Target, a BolA-like protein from Dikarya: MASQTPIEDAIRQKITAALKPTTLDIHNDSHLHAHHEPMQGVTSKETHFRVIITSESFQSKMQAARHRLVYSLLKDELAQEGGIHALQLRTMTPEEEAKRKAQEAEAE

Starting binder, a 119-residue nanobody: QLQLVETGGGLVKPGGSLRLSCVVSGFPIIDYQMAWVRQAPGKELEWVSSIFVFLGIIYYEDSVKGRFTISTDNAKNTLYLQMSSLKPEDTAVYYCARPSFDGDGGLYWGQGTQVTVSS

The predicted pose of the binder on its target:
Amino acid sequence: MASQTPIEDAIRQKITAALKPTTLDIHNDSHLHAHHEPMQGVTSKETHFRVIITSESFQSKMQAARHRLVYSLLKDELAQEGGIHALQLRTMTPEEEAKRKAQEAEAE
Amino acid sequence: QLQLVETGGGLVKPGGSLRLSCVVSGFPIIDYQMAWVRQAPGKELEWVSSIFVFLGIIYYEDSVKGRFTISTDNAKNTLYLQMSSLKPEDTAVYYCARPSFDGDGGLYWGQGTQVTVSS
């Protein structure tokens, strides 16, 4: 049975295999950007994503290197017709994630 | 620290052309997705075009495809948008952007440059 979310599935599969993340949140925001084209039927587009990745694989890598790594892993999904047009990334080590969560708790 | 400075806007007649420039400091654009976005008065922000710079992968919104060309000069850390066959509906403030969770509204972006297409 063909998936209804093939781009999201590919993101999950490729990131999981390569980075073994402890957090992987994938958000399809394509509906927020569809106002310029009429929808044909009920098929959702998969063009705008926010992806949060926490992985020990990011240890000792600067943000630029992390971004290049993720973009390279998803090259096919970025290049294909109807693929990813916009990709907002948050990349963290587990230590960075814990620090961010602590800061968010204090701000409340 | 991060700074994106757009220039090149102006008043132009329908059918005319403009080239927008965005000089970026604080990060090397080659490592990121870069984008042009625009906002007309009273309208929501609209994505115009984007480029995953080192991969060379480019997208255009359907309404500008064939008329606008995104490009970079990586040595100058500069993003460009060549706009041709301009229409009144292209009138907006144009922003150079880097998509990011940590940016304002999900973007790091500049102050913008006004493009007005009018008879």

The site comprises a helical stretch of the target from Ala64 to Ala79, the loop residues Ile84 and His85, and a strand surface carrying Arg50, Ile52 and Ala86 to Arg90. The binder's CDR1 and CDR2 lie mainly against the helix and loop, and CDR3 meets the strands. Numbering is sequential along each chain and follows no antibody scheme. All structures and binding effects described here are computed, and none has been measured. The starting binder serves as the first baseline.

G105N replaces a CDR3 glycine that has no persistent contact with the target. Placed in the baseline, it shifts predicted binding favorably. Asn105 only grazes target Gln88, while binder Leu55 gains contact with target Lys75 and binder Phe101 leaves target Val51. These small changes do not explain the gain, although replacing glycine may restrain the loop. G105N is carried forward.

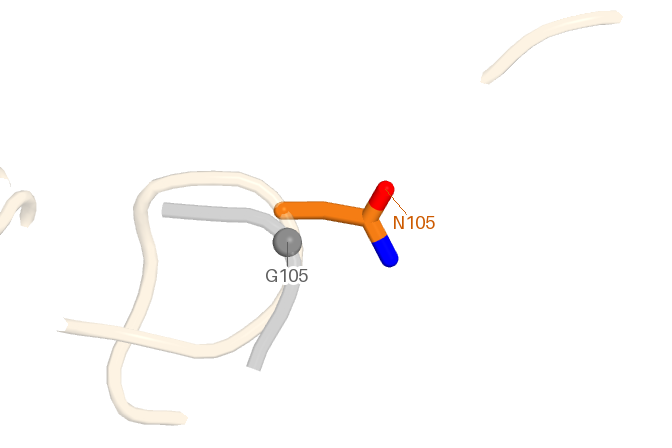
G105N, with the old residue in gray and the new in orange; target residues, blue in the close-ups, are too distant here to be drawn. In every panel, a dashed line is a polar contact in that particular model; the text counts only contacts that most of the models share.

P99F+S100D changes two CDR3 residues at the edge of the target strand, where Pro99 brushes Leu87 and Gln88, and Ser100 brushes Gln88 and Leu89. After these substitutions, the binder is predicted to hold the target far more loosely than the baseline does. Phe99 rests against target Ala86 and Gln88, Asp100 remains peripheral, and binder Tyr59 gains hydrogen bonds to the target backbone. In CDR1, however, Tyr32 separates from target Ala64, and the Gln33 backbone loses its hydrogen bond to target Tyr71. The pair alone cannot show which substitution is responsible.

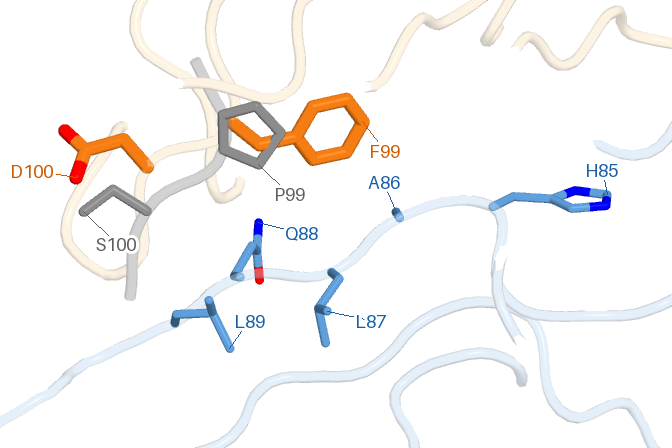
P99F+S100D, shown with target residues His85 to Leu89.

P99F alone replaces the same lightly contacting proline and retains Ser100. This mutant is a far weaker predicted binder than the baseline. Phe99 contacts target Gln88, and the same CDR1 interactions with target Ala64 and Tyr71 disappear. P99F is therefore sufficient for a large loss, plausibly because proline holds CDR3 in a shape that lets CDR1 seat against the helix.

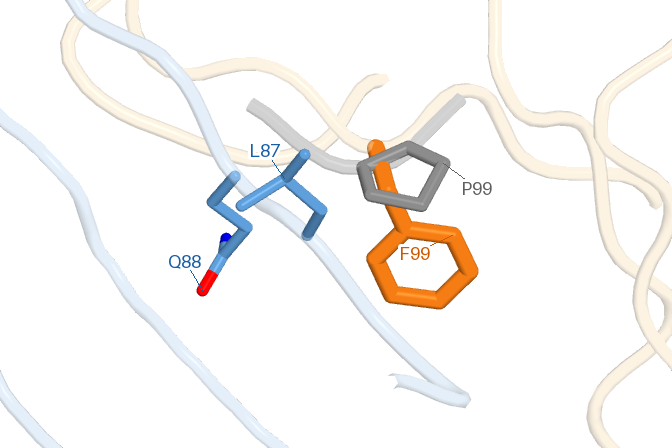
P99F beside target Leu87 and Gln88.

L55I+D102Y alters a CDR2 leucine that lies against target Tyr71 and Lys75, and a CDR3 aspartate that forms salt bridges with target Arg90 and Arg100. Its computed effect is to reduce binding greatly. Ile55 keeps the leucine's partners, whereas Tyr102 forms neither salt bridge and only skims Arg90. The backbone hydrogen bond between binder Phe101 and target Leu89 is also lost, along with CDR1 hydrogen bonds to the helix. Removing the negative charge is the likelier cause, although neither substitution is isolated.

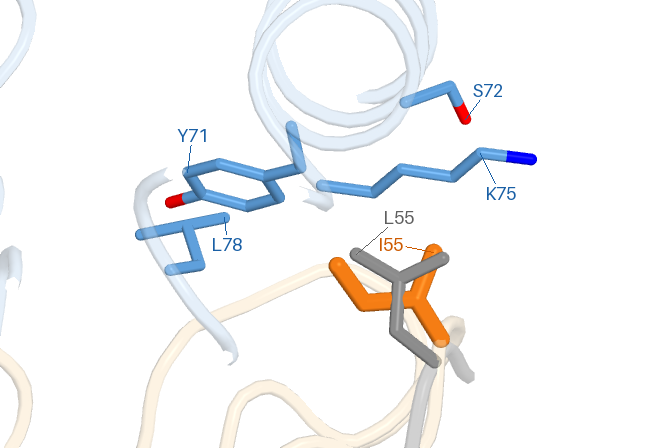
L55I among target Tyr71, Ser72, Lys75 and Leu78.

L55R puts a charged side chain in place of the leucine contacting target Tyr71 and Lys75. In the baseline, it produces a large unfavorable shift in predicted binding. Arg55 no longer contacts Tyr71 and brings its positive charge close to Lys75, and binder Phe101 again loses its backbone bond to target Leu89. Charge repulsion and poorer hydrophobic packing probably both contribute.

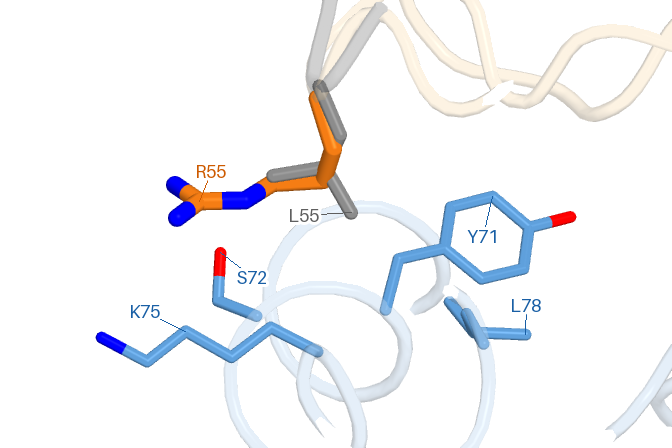
L55R with target Tyr71, Ser72, Lys75 and Leu78.

Q33V replaces a CDR1 glutamine whose side chain hydrogen-bonds to the backbone of target His85 and Leu87, and whose own backbone bonds to target Tyr71. After Q33V, the binder is expected to grip the target much more loosely than the baseline does. The mutant cannot be placed reliably on the target, so its contacts are unknown. Valine is short and nonpolar, and the loss likely reflects its inability to satisfy those target backbone groups.

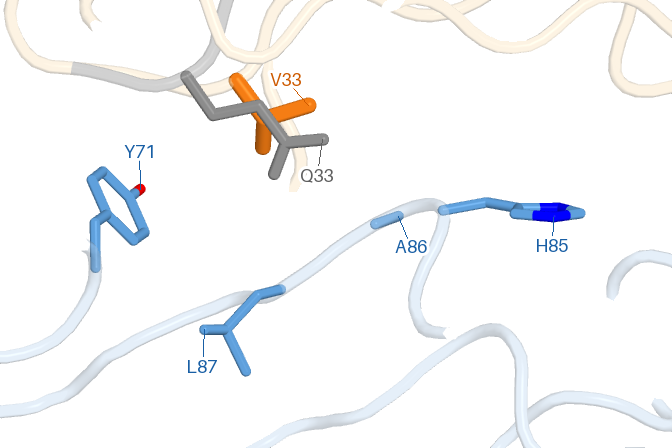
Q33V, shown with target Tyr71, His85, Ala86 and Leu87.

F52Y adds a hydroxyl to the CDR2 ring that sits against target Tyr71, Leu78 and Leu87. As a variant of the baseline, it is modelled as a much weaker binder. Tyr52 retains Tyr71 and Leu78 and hydrogen-bonds to the backbone of target Ile84, but loses Leu87. The new bond apparently does not repay the cost of fitting a polar group into this hydrophobic patch.

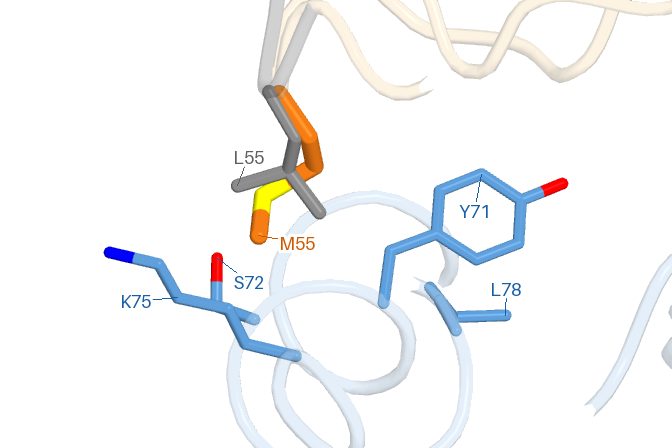
P99S is not shown in this close-up.



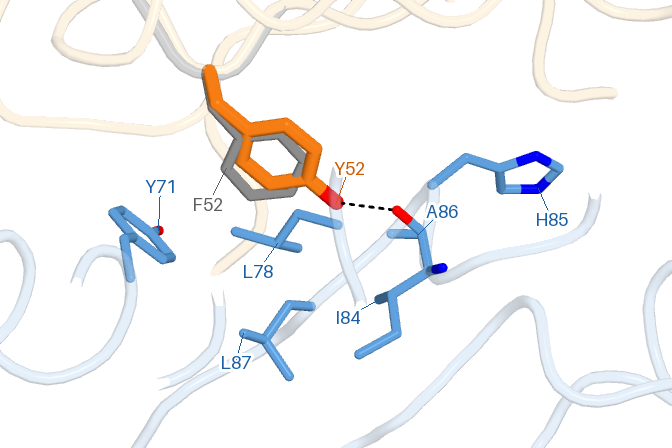

I have placed F52Y one mutant too early and miscaptioned a figure above; the order runs Q33V, then L55M+P99S, then F52Y. L55M+P99S replaces the leucine against target Tyr71 and Lys75 and the proline near target Leu87 and Gln88, and it is also a far weaker predicted binder. Met55 trades Tyr71 for target Ser72, and Ser99 bonds to the Leu87 backbone. CDR1 hydrogen bonds are lost as with P99F, which suggests that removing proline contributes.

F52L+F54Y changes two CDR2 rings, Phe52 against target Tyr71, Leu78 and Leu87, and Phe54 against target Arg68. Placed in the baseline, the pair shifts predicted binding unfavorably. Leu52 reaches only Tyr71, while Tyr54 contacts Arg68 and Tyr71 and bonds to the Arg68 backbone. Incomplete filling of the hydrophobic patch is a plausible cause, since both replacements of Phe52 lose target Leu87, but the contribution of F54Y is unresolved.

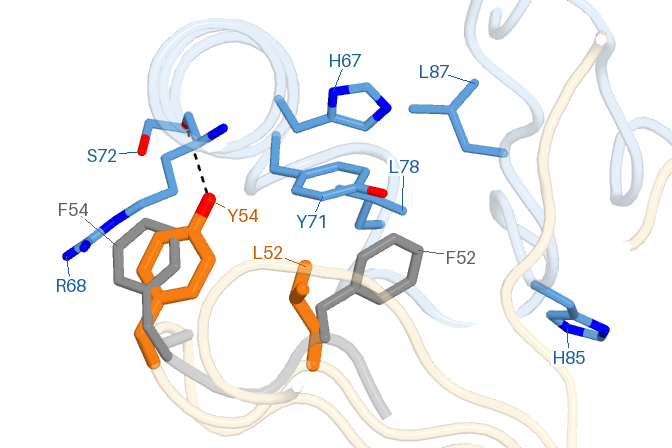
F52L+F54Y with target residues including Arg68, Tyr71, Leu78 and Leu87.

L55W+I57L modifies Leu55, which contacts target Tyr71 and Lys75, and Ile57, which contacts target Leu78 and Ala79. The mutant is predicted to hold the target more loosely than the baseline does. Leu57 keeps both partners, whereas Trp55 lies against target Ser72 and Lys75. Like arginine and methionine, tryptophan gives up Tyr71, suggesting that a compact aliphatic side chain fits this part of the helix better.

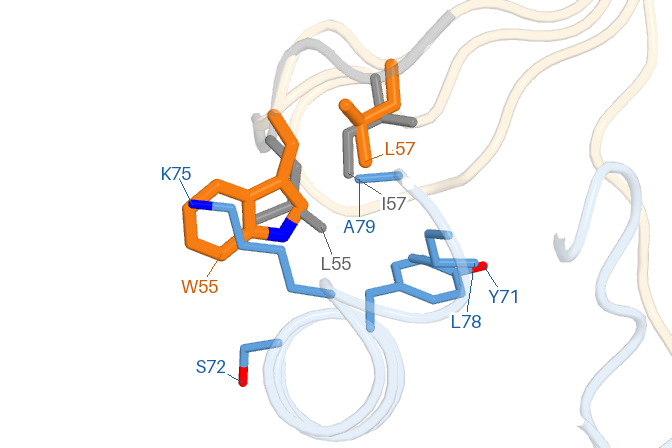
L55W+I57L beside target Tyr71, Ser72, Lys75, Leu78 and Ala79.

G56R+P99F replaces a CDR2 glycine with no lasting target contact, together with the proline that brushes target Leu87 and Gln88. It is a far weaker predicted binder than the baseline. Arg56 finds no steady partner, Phe99 meets target Ala86 and Gln88, and binder Tyr32 again loses its hydrogen bond to target Ala64. The outcome resembles P99F alone, with no sign of rescue by G56R.

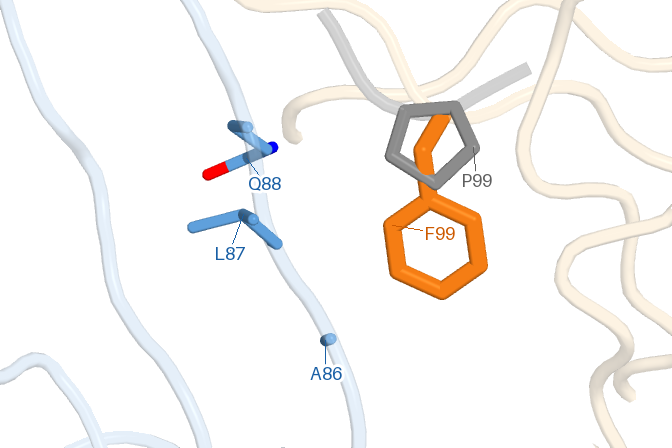
P99F with target Ala86, Leu87 and Gln88.

S100D alone replaces the serine that lightly touches target Gln88 and Leu89, leaving Pro99 intact. Its predicted effect is to improve binding relative to the baseline. Asp100 makes only marginal contact with target His67, Gln88 and Leu89, and the binder's Gln33 backbone loses its bond to target Tyr71. The contacts offer no clear explanation, though a negative charge may suit this arginine-rich site. The benefit was evidently masked in P99F+S100D. The baseline becomes G105N+S100D.

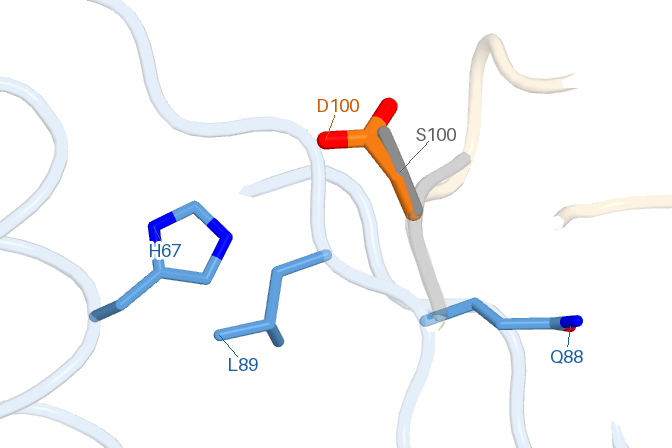
S100D near target His67, Gln88 and Leu89.

F101G removes a CDR3 ring that covers target Arg50, Ile52, Leu89 and Arg90, at a position whose backbone pairs with Leu89. In the new baseline, it shifts computed binding unfavorably. Gly101 preserves that pairing and adds a backbone hydrogen bond to Arg90, but the side-chain packing is gone. Backbone bonds alone appear insufficient to replace nonpolar coverage of the strands.

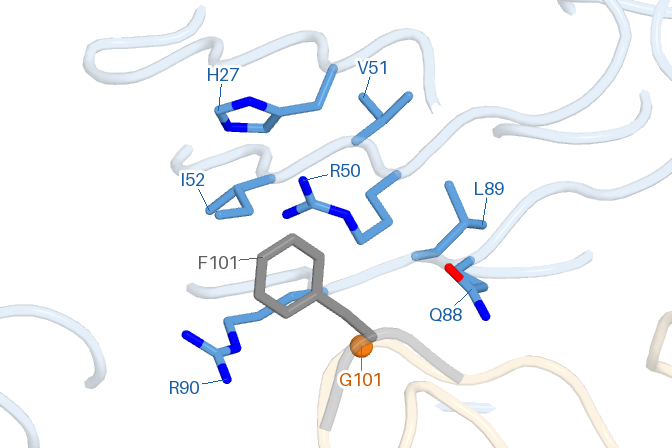
F101G with target residues including Arg50, Ile52, Leu89 and Arg90.

G106S adds a side chain to a CDR3 glycine whose backbone hydrogen-bonds to target Gln88. After G106S, the binder's predicted hold is far looser than that of the baseline. Ser106 has no persistent target contact, binder Phe101 loses its backbone pairing with target Leu89, and binder Tyr32 leaves target Ala64. Glycine may permit a backbone conformation or close approach that serine cannot accommodate.

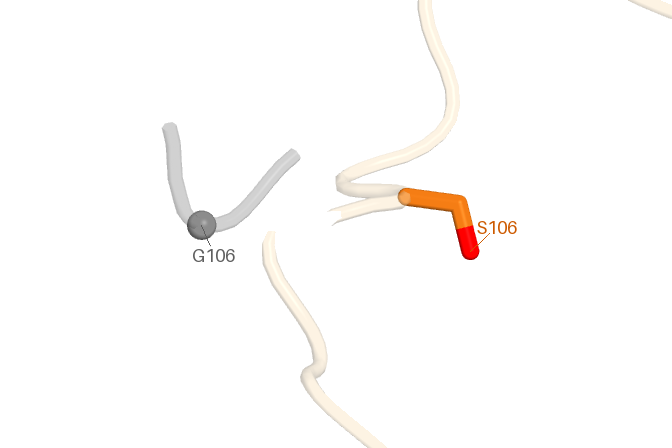
G106S, with the old binder superimposed on the new pose and no target residue near enough to be drawn.

F54H+F101V replaces Phe54, against target Arg68, and Phe101, against target Arg50, Ile52, Leu89 and Arg90. This mutant is a stronger predicted binder than the baseline. His54 still contacts Arg68. Val101 retains the ring's partners and the backbone bond to Leu89, and adds target Gln88. Unlike glycine, valine supplies nonpolar bulk and favors an extended backbone, which may suit pairing with a strand. Neither substitution can be credited separately, and both join the baseline.

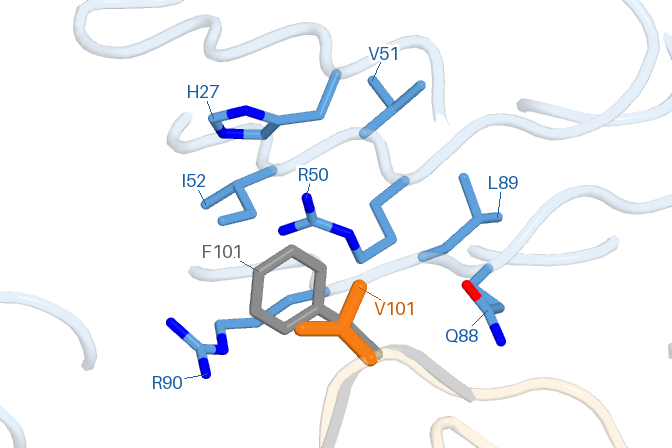
F101V with target residues including Arg50, Ile52, Gln88, Leu89 and Arg90.

Y32G+D100N removes a CDR1 tyrosine that contacts target Ala64 and His67 and bonds to the Ala64 backbone, and neutralizes the aspartate near target His67, Gln88 and Leu89. Its predicted effect is to reduce binding. Gly32 only grazes target Tyr71, Asn100 keeps the aspartate's marginal contacts, and binder Arg98 gains a hydrogen bond to target His67. Loss of the tyrosine's hold on the helix is a likely cause, although the lost charge may also matter.

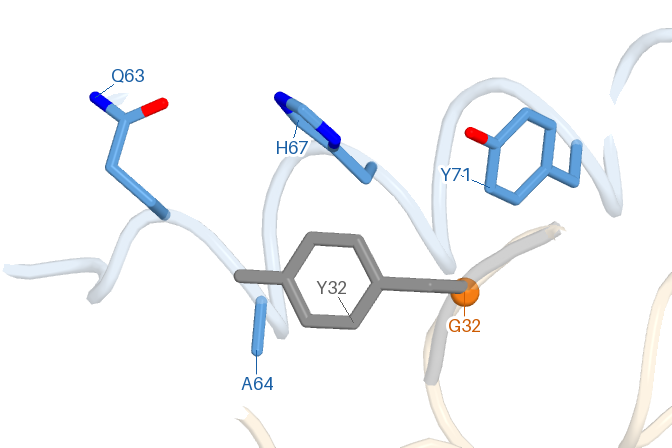
Y32G beside target Gln63, Ala64, His67 and Tyr71.

The best design overall is F54H+S100D+F101V+G105N. It is predicted to bind far better than the starting binder, and its interface is modelled with confidence.

Final sequence: QLQLVETGGGLVKPGGSLRLSCVVSGFPIIDYQMAWVRQAPGKELEWVSSIFVHLGIIYYEDSVKGRFTISTDNAKNTLYLQMSSLKPEDTAVYYCARPDVDGDNGLYWGQGTQVTVSS

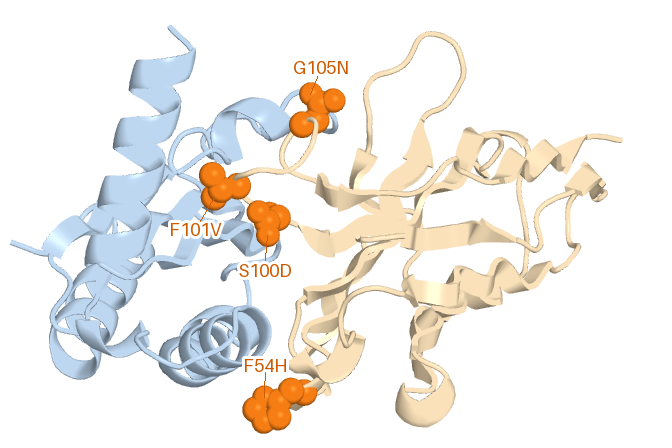
The final complex, with the target in pale blue, the binder in pale orange and side chains that differ from the start as orange spheres.

The predictions favor a binder that engages the helix and strands together. In CDR1, they favor Tyr32 against target Ala64 and His67, and Gln33 bonding to the backbone of target His85 and Leu87. In CDR2, they favor phenylalanine at 52 on the target's Tyr71, Leu78 and Leu87 patch, with compact aliphatic residues at 55 and 57; histidine is accommodated at 54. In CDR3, they favor Pro99, aspartate at 100, a nonpolar residue such as valine at 101, an acidic residue at 102 facing target Arg90 and Arg100, asparagine at 105 and glycine at 106. They disfavor positive charge beside target Lys75, a hydroxyl on the ring at 52, valine at 33, glycine at 101, and the tested replacements of Pro99 and Gly106, even where these create new contacts.